Nanobody variants against an IS1595 family transposase

A methionine on a helix, with a leucine and two phenylalanines close by, was the most distinctive residue of this site. The target was an IS1595 family transposase from Eubacteriales, possibly a single domain of it, and the binder was a 121-residue nanobody.

Target sequence: MNDILPEELQKMLDFFNAATEAVENELAAEFACPLCGGKAYASKASTNGHVHAYCSKCDANFME

Starting nanobody: QVQLVESGGGLVQAGGSLRLSCAASGFTSSINATYWYRQAPGKEREWVAAILDFRNEIRYADSVKGRFTISRDNAKNTVYLQMNSLKPEDTAVYYCNVITVVGRGELEEYWGQGTQVTVSA

Predicted complex (target, then binder):
């Protein structure tokens, strides 16, 4: 665990967890970005279940 | 498998410059953050600079701000640390540290073996 920037790692995990929850039962969903409150989008690849997400308002992004 | 290889360390006089490289290979997950750390003999390891890929953001510790620059060459999958105006206090082993997110909230952390930087007065 990297201890120097714990709040930034927590922000990354918050975004990742929100995205995976949004697509838990769907292959694509919109969700409220936990970092800025903007509209974010998540998708889950049907081939391997990997989650991709991005926020349309801030720079947050994730690709599993 | 996954490898992180640091290079670019060496002996330099105070006021000089060095560029460190951290070459990454074998990753199957996206890299979410890359850090440079350093550890001087008898001291705790300390953070120096970071690329926070998930926010497209770069951060520096106060002690190196204005002297060090972190950058990435995606074509080479390599992160650099340009160190200018080096001081004897910068003498340390420098490590790169890569963070990936796997599973639900699980982090995987990878470290290189380190490269020695020595700054003589």
């Amino acid at each position: 665990m990297n201890d120097i920037l714990p709040e930034e790692l927590q922000k990354m995990l918050d975004f990742f967890n929100a995205a995976t929850e949004a697509v838990e039962n769907e292959l694509a969903a919109e969700f409220a970005c936990p970092l800025c409150g903007g509209k974010a989008y998540a998708s889950k690849a049907s081939t391997n279940g990997h989650v991709h997400a991005y926020c349309s308002k801030c720079d947050a992004n994730f690709m599993e | 498998q996954v490898q992180l290889v640091e290079s670019g360390g060496g002996l330099v006089q105070a006021g000089g410059s060095l560029r460190l490289s951290c070459a990454a290979s074998g990753f199957t997950s996206s890299i979410n953050a890359t850090y440079w750390y350093r550890q001087a003999p008898g001291k705790e390891r300390e953070w120096v600079a970071a690329i926070l890929d998930f926010r497209n953001e770069i951060r520096y510790a106060d002690s190196v701000k204005g002297r060090f620059t972190i950058s990435r060459d995606n074509a080479k999958n390599t992160v650099y640390l340009q160190m200018n105006s080096l001081k004897p206090e910068d003498t340390a082993v420098y490590y790169c540290n890569v963070i990936t997110v796997v599973g639900r909230g699980e982090l995987e952390e990878y470290w290189g073996q380190g490269t020695q930087v020595t700054v003589s007065a």

That methionine was target Met12. Residues were numbered sequentially along each chain, without an antibody numbering scheme. All structures were predicted, and every effect came from a model's assessment of the interface, with nothing measured. Each mutant was made from the best nanobody so far, called the parent sequence.

The first mutant changed Phe54 to Leu in CDR2 and Val101 to Ile in CDR3, and it ranked better. The starting nanobody had no reliable placement on the target. Now Leu54 lay against target Lys11, Met12, Phe15, Leu35 and Ala60, and its backbone hydrogen-bonded to that of target Asn61. Ile101 met target Met12, Leu13, Phe16 and Phe62. Both aliphatic side chains plausibly suited this largely nonpolar surface, though their contributions could not be separated. Both were kept.

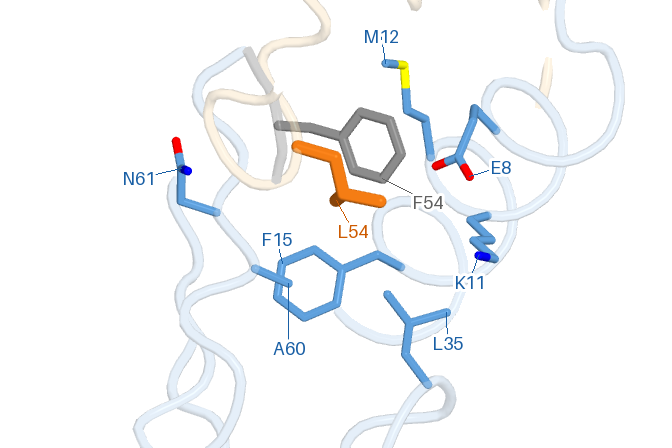
Phe54 to Leu near target Lys11, Met12, Phe15 and Asn61, with the old side chain gray, the new one orange and target residues blue. Dashes in these pictures mark polar contacts in a single prediction; the text follows the consensus of the predictions, so the two can differ.

Changing Ser30 to Tyr in CDR1 lowered predicted affinity. The serine had touched target Met63 and hydrogen-bonded to its backbone, whereas the mutant could not be placed with confidence. A bulky ring probably could not reproduce that close approach.

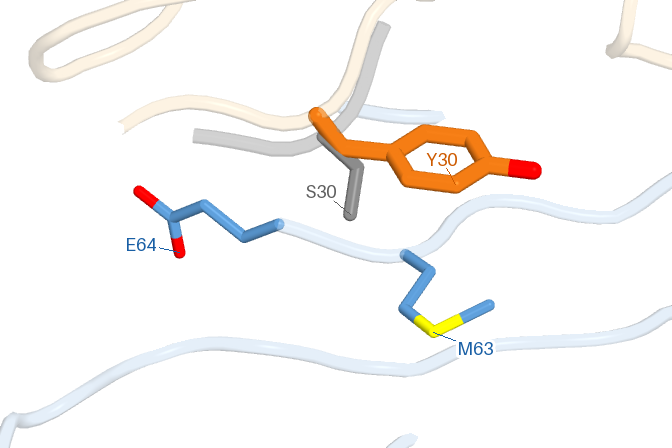
Ser30 to Tyr beside target Met63 and Glu64.

With Gly103 to Asp and Leu107 to Gly, both in CDR3, computed binding went down sharply. Gly103 had grazed target Phe16 and Glu64, and Leu107 had rested on target Leu13. The mutant's position was uncertain. Either the new acid near Glu64 or the loss of the leucine's hydrophobic contact could have been responsible.

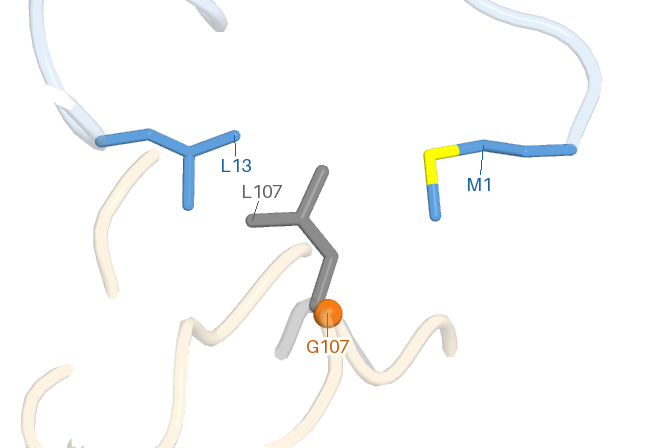
Leu107 to Gly, laid onto the parent's pose, with target Met1 and Leu13.

Leu52 to Phe and Asn56 to His came together in CDR2, and the modelled interface improved. Leu52 had contacted target Glu8 and Met12, while the phenylalanine reached target Leu5, Glu8 and Leu9. Asn56 had only brushed target Asn61, and His56 made no consistent contact. Elsewhere, binder Asn32 and Ala33 gained contact with target Met12, and binder Trp47 with target Leu5. The ring covering two leucines seemed the likelier cause, although this mutant did not isolate it. Both changes entered the parent sequence.

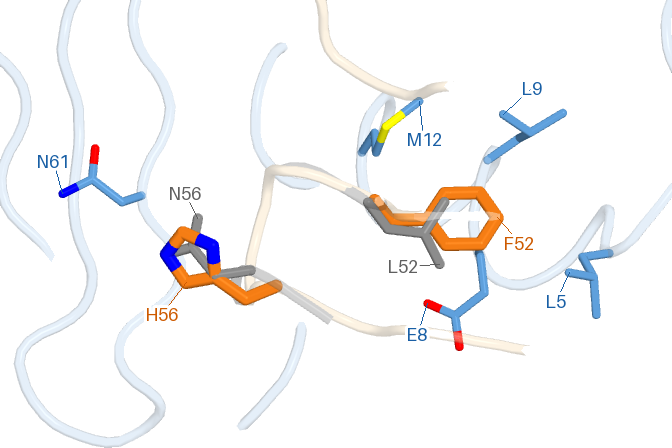
Leu52 to Phe and Asn56 to His with target Leu5, Glu8, Leu9, Met12 and Asn61.

Asn97 to Tyr in CDR3 was disfavored by the calculation. The asparagine's hydrogen bond to target Asn2 disappeared, and the tyrosine found no lasting partner. Binder Ala33 also lost target Met12, and binder Arg55 lost target Leu35 and Cys58, suggesting that the larger residue shifted the fit more widely.

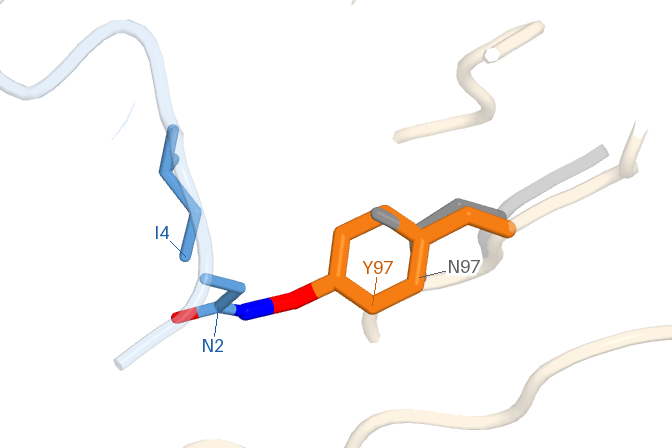
Asn97 to Tyr near target Asn2 and Ile4.

A mutant combining Leu54 to Phe with Glu57 to Arg ranked worse. Phe54 kept the leucine's neighbors but lost the backbone hydrogen bond to target Asn61. Arg57 removed a like-charge pairing with target Glu8 and formed a salt bridge to target Asp59, while binder Arg55 gained bridges to both acids. However, binder Ala33, Trp47 and Arg55 lost their respective contacts with target Met12, Leu5 and Leu35. The new charge pairs apparently did not repay those losses.

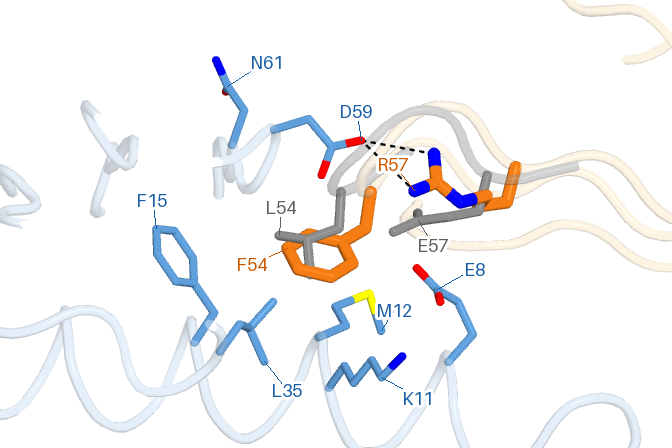
Leu54 to Phe and Glu57 to Arg with target Glu8, Met12, Phe15, Asp59 and Asn61.

When Leu107 was changed to Pro, predicted affinity was much lower. The leucine had by then covered target Met1, Leu9 and Leu13, and the mutant gave no dependable binding arrangement. Proline has less reach and restricts the backbone, so it may have both uncovered this patch and distorted CDR3.

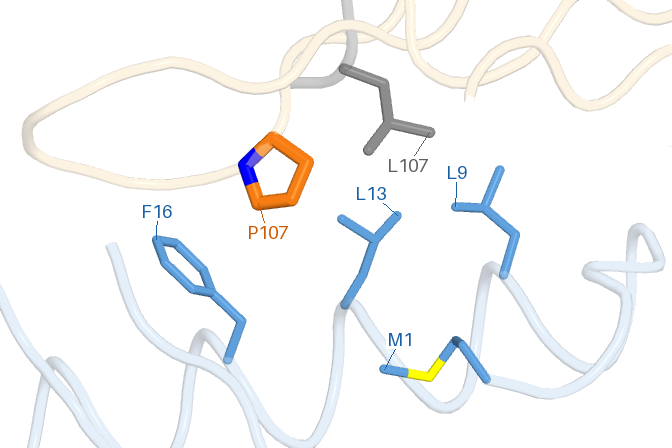
Leu107 to Pro near target Met1, Leu9, Leu13 and Phe16.

Leu54 to Phe was then paired with Glu57 to Lys, and the modelled interface deteriorated markedly. The backbone bond to target Asn61 was again missing, and the gains and losses elsewhere matched those of the Arg57 mutant. Lys57 touched target Glu8 but made no salt bridge to target Asp59, which may explain the larger drop.

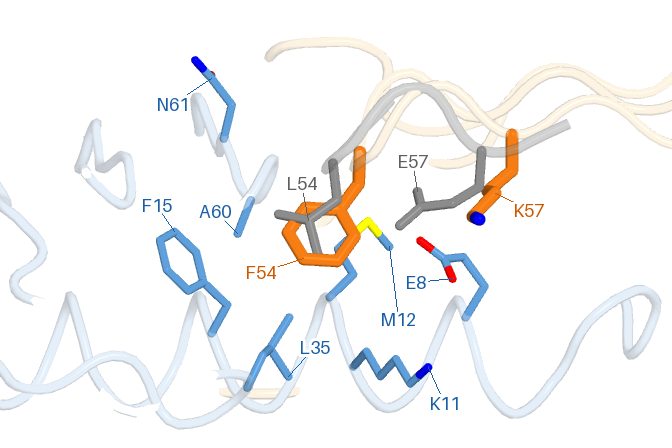
Leu54 to Phe and Glu57 to Lys with target Glu8, Lys11, Met12, Phe15 and Asn61.

Ser30 to Asn together with Ala50 to Gly ranked far worse. In the parent sequence, Ser30 bonded to the backbone of target Met63 and Ala50 lightly touched target Leu5. The model could not settle on a placement for the mutant. A need for a small hydroxyl side chain at position 30 would fit both replacements tried there, but the glycine might also have loosened CDR2.

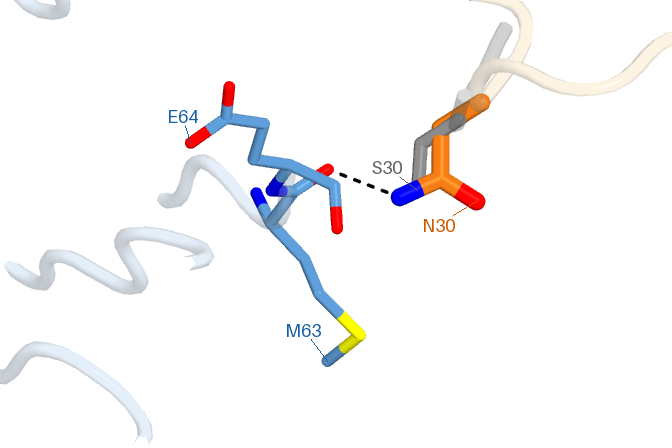
Ser30 to Asn beside target Met63 and Glu64.

With Arg55 to Ile alone, computed binding went up substantially. The arginine had lain against target Leu35, Cys58 and Ala60, with its positive charge close to target Lys11. Isoleucine kept Leu35 and met the target helix at Glu8, Lys11 and Met12. The gain probably came from relieving repulsion and adding a compact hydrophobic group beside the methionine. Binder Ser30 also gained a bond between its backbone and that of target Met63, and binder Ser29 reached target Glu64. Binder Leu54 left target Lys11 and Ala60 and took over target Phe62 from binder Ile101. This mutant became the parent sequence.

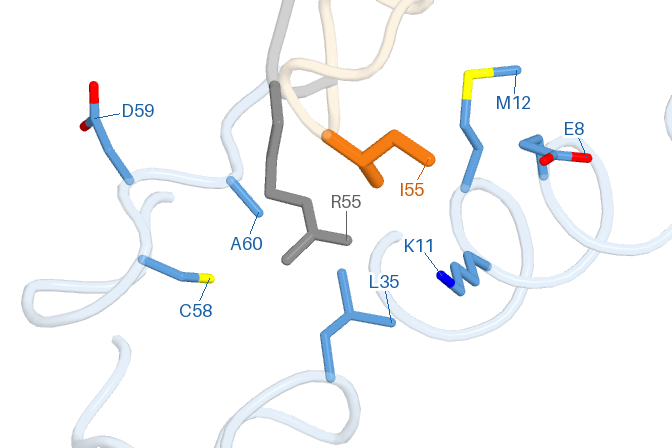
Arg55 to Ile among target Glu8, Lys11, Met12, Leu35, Cys58 and Ala60.

Arg59 to Asn gave lower predicted affinity. Both residues touched target Leu5, but the shorter, neutral asparagine lost the contact and salt bridge with target Glu8. That pairing seemed to be worth more than the cost of holding an arginine near target Lys11.

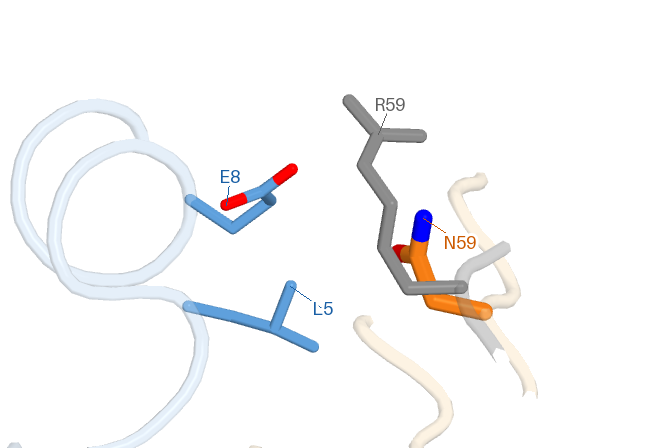
Arg59 to Asn with target Leu5 and Glu8.

The combination of Ala33 to Val and Ile55 to Val was strongly disfavored. Position 33 still touched target Met12, while Val55 retained target Lys11 and Met12 but no longer reached Glu8 or Leu35. Binder Asn32 lost target Met12, and binder His56 lost a contact it had acquired with target Asp59. New contacts from binder Ile31 to target Phe16 and Phe62, and from binder Arg104 to target Asn17, did not compensate. Either the shorter residue at 55 or the bulkier one at 33 could have disturbed the fit.

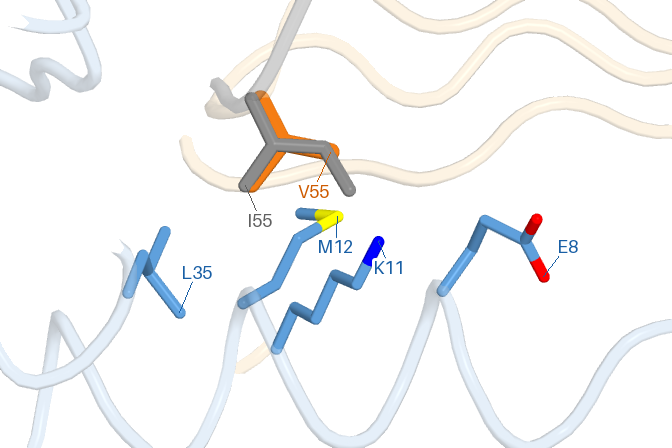
Ile55 to Val with target Glu8, Lys11, Met12 and Leu35.

Phe52 to Asp with Ile101 to Val sent computed binding down steeply. Phe52 had spanned target Leu5, Glu8, Leu9 and Met12, and Ile101 had covered target Met12, Leu13 and Phe16. No trustworthy complex emerged for the mutant. Both changes removed nonpolar surface, and the aspartate would also have put a negative charge beside Glu8.

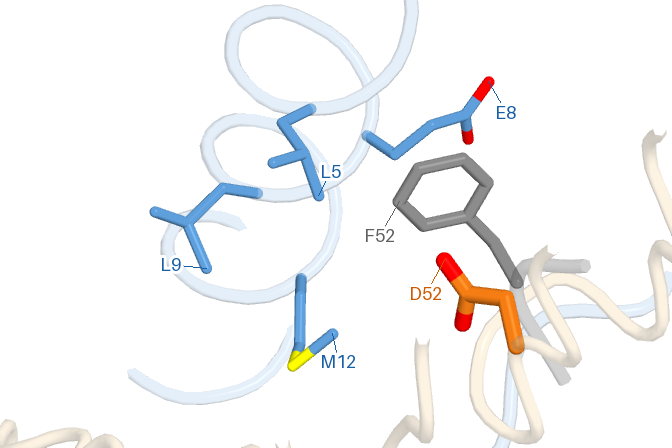
Phe52 to Asp near target Leu5, Glu8, Leu9 and Met12.

Phe52 to Tyr and Glu57 to Asp, made together, ranked far worse. Tyr52 lost target Leu5, and Asp57 lost the salt bridge that Glu57 now made with target Lys11 while staying near the like charge of target Glu8. Binder Tyr35 and Trp47 also let go of target Ile4. The added hydroxyl may have fitted poorly among the leucines, and the shorter acid apparently kept the repulsion without the attraction.

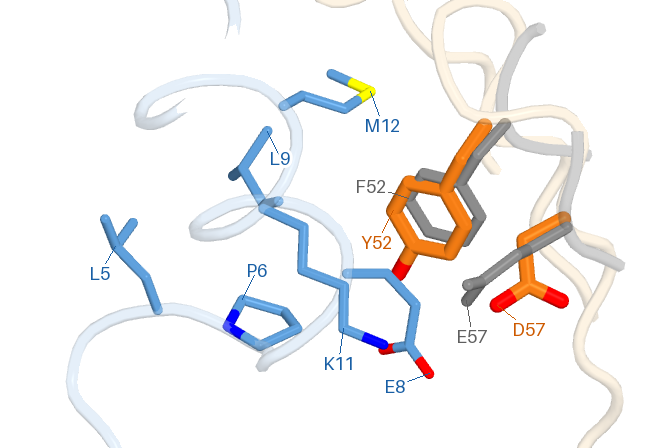
Phe52 to Tyr and Glu57 to Asp with target Leu5, Glu8, Leu9, Lys11 and Met12.

After Leu54 to Asp and Leu107 to Arg, predicted affinity was far lower. Leu54 had sat against target Met12, Phe15 and Phe62, and Leu107 against target Leu9 and Leu13. The mutant had no well-defined placement, plausibly because charged groups are costly to bury against either hydrophobic patch.

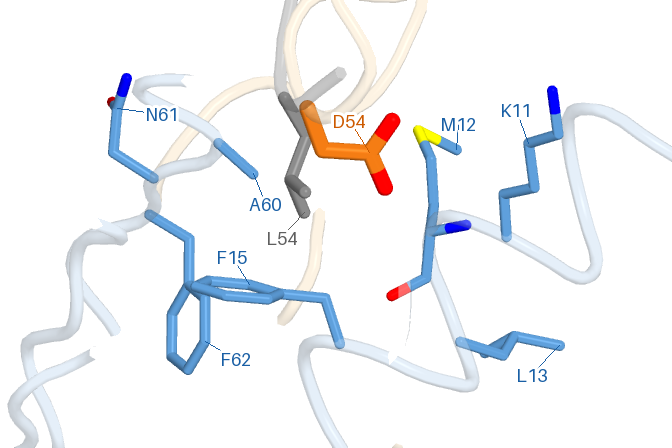
Leu54 to Asp, laid onto the parent's pose, with target Met12, Phe15, Asn61 and Phe62.

With Phe52 to Val as the only change, the modelled interface deteriorated greatly. Valine held target Glu8 and Met12 but fell short of Leu5 and Leu9. Binder Tyr35 moved from target Ile4 to Leu5, giving up its hydrogen bond, and binder Ile55 lost target Met12. Position 52 appeared to need reach as well as hydrophobicity.

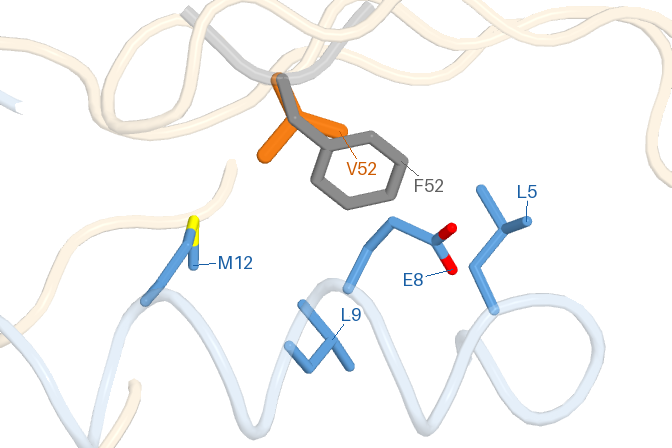
Phe52 to Val with target Leu5, Glu8, Leu9 and Met12.

Phe52 to Asp, this time on its own, was heavily disfavored. With the ring gone from target Leu5, Glu8, Leu9 and Met12, the nanobody again could not be positioned reliably. The aspartate was therefore enough to cause a large drop even with binder Ile101 intact.

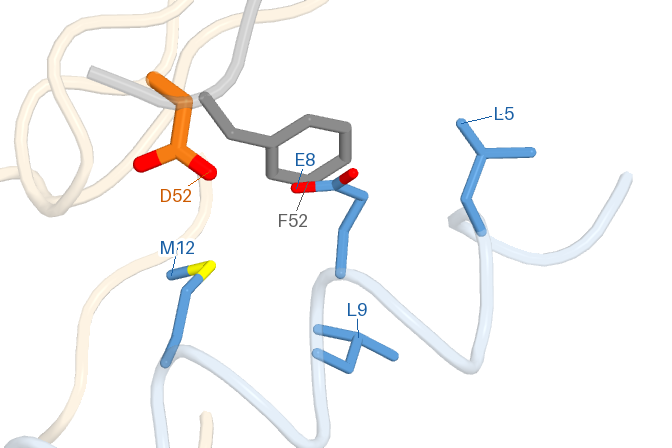
Phe52 to Asp beside target Leu5, Glu8, Leu9 and Met12.

For Tyr35 to Trp with Phe52 to Leu, computed binding went down. Binder Tyr35 had rested on target Ile4 and hydrogen-bonded to its backbone. Tryptophan, lacking the hydroxyl, touched target Asn2 and Leu5 instead. Leu52 reached only target Glu8 and Met12. Binder Gly103 gained a hydrogen bond to target Glu64, but binder Asn32 and Leu107 lost target Met12 and Leu13, respectively. Either change could have contributed.

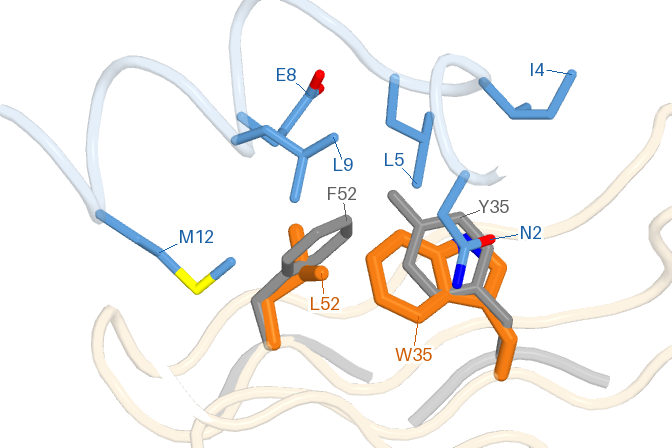
Phe52 to Leu and Tyr35 to Trp with target Asn2, Ile4, Leu5, Leu9 and Met12.

Phe52 to Trp with Gly105 to Pro ranked far worse. Trp52 kept target Leu5, Glu8 and Met12 but missed Leu9, and binder Tyr35 lost its hydrogen bond to target Ile4. Pro105 made fuller contact with target Leu13, Phe16 and Asn17, which the glycine had only skimmed. These contacts did not clearly explain so large a drop, though an oversized ring or a strained CDR3 was possible.

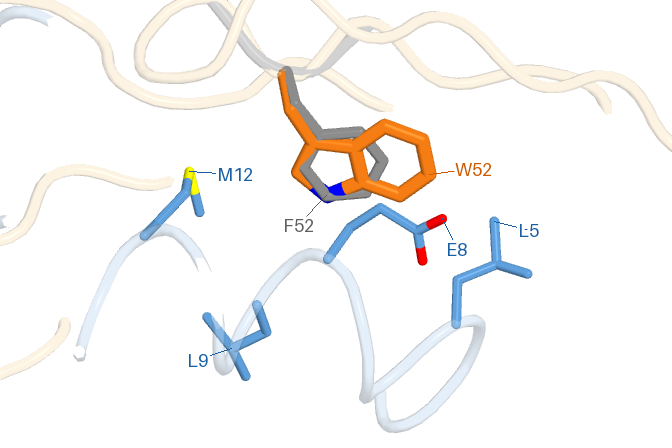
Phe52 to Trp with target Leu5, Glu8, Leu9 and Met12.

The best design was the parent sequence established by Arg55 to Ile, which also carried Leu52 to Phe, Phe54 to Leu, Asn56 to His and Val101 to Ile. It ranked far better than the start, and its interface was predicted with confidence.

Final nanobody: QVQLVESGGGLVQAGGSLRLSCAASGFTSSINATYWYRQAPGKEREWVAAIFDLIHEIRYADSVKGRFTISRDNAKNTVYLQMNSLKPEDTAVYYCNVITIVGRGELEEYWGQGTQVTVSA

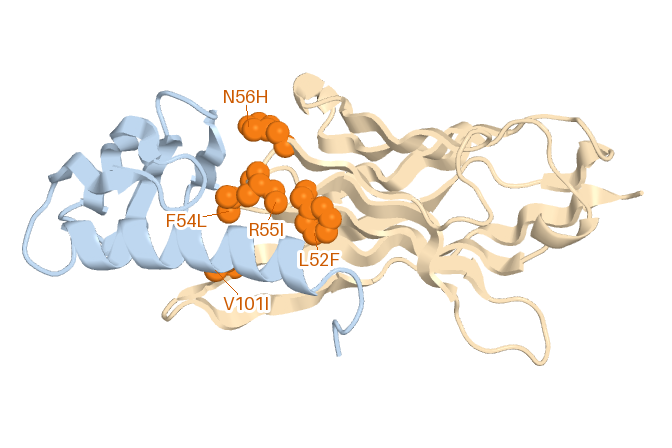
The whole final complex, with the target pale blue, the binder pale orange and side chains that differ from the start as orange spheres.

Overall, the predictions favored a binder that surrounded target Met12 and its nonpolar neighbors with closely sized hydrophobic side chains. Single changes gave the clearest support to isoleucine at binder position 55 and phenylalanine at 52, the only residue tried there that reached both target Leu5 and Leu9. Binder Leu107 covered target Leu9 and Leu13. Binder Leu54 and Ile101 extended the cover to the target's phenylalanines, although they were tested only in paired changes.

Around that core, the calculation favored hydrogen bonds to the target backbone: binder Ser30 to Met63, binder Tyr35 to Ile4, and the main chain of binder Leu54 to Asn61. It also preferred keeping binder Asn97, the salt bridge from binder Arg59 to target Glu8 and, less certainly, that from binder Glu57 to target Lys11. By these predictions, the things to avoid were charges in the hydrophobic core, shorter or bulkier substitutes for its side chains, proline at 107, larger residues at 30 and 97, and salt bridges gained at the expense of packing and backbone hydrogen bonds.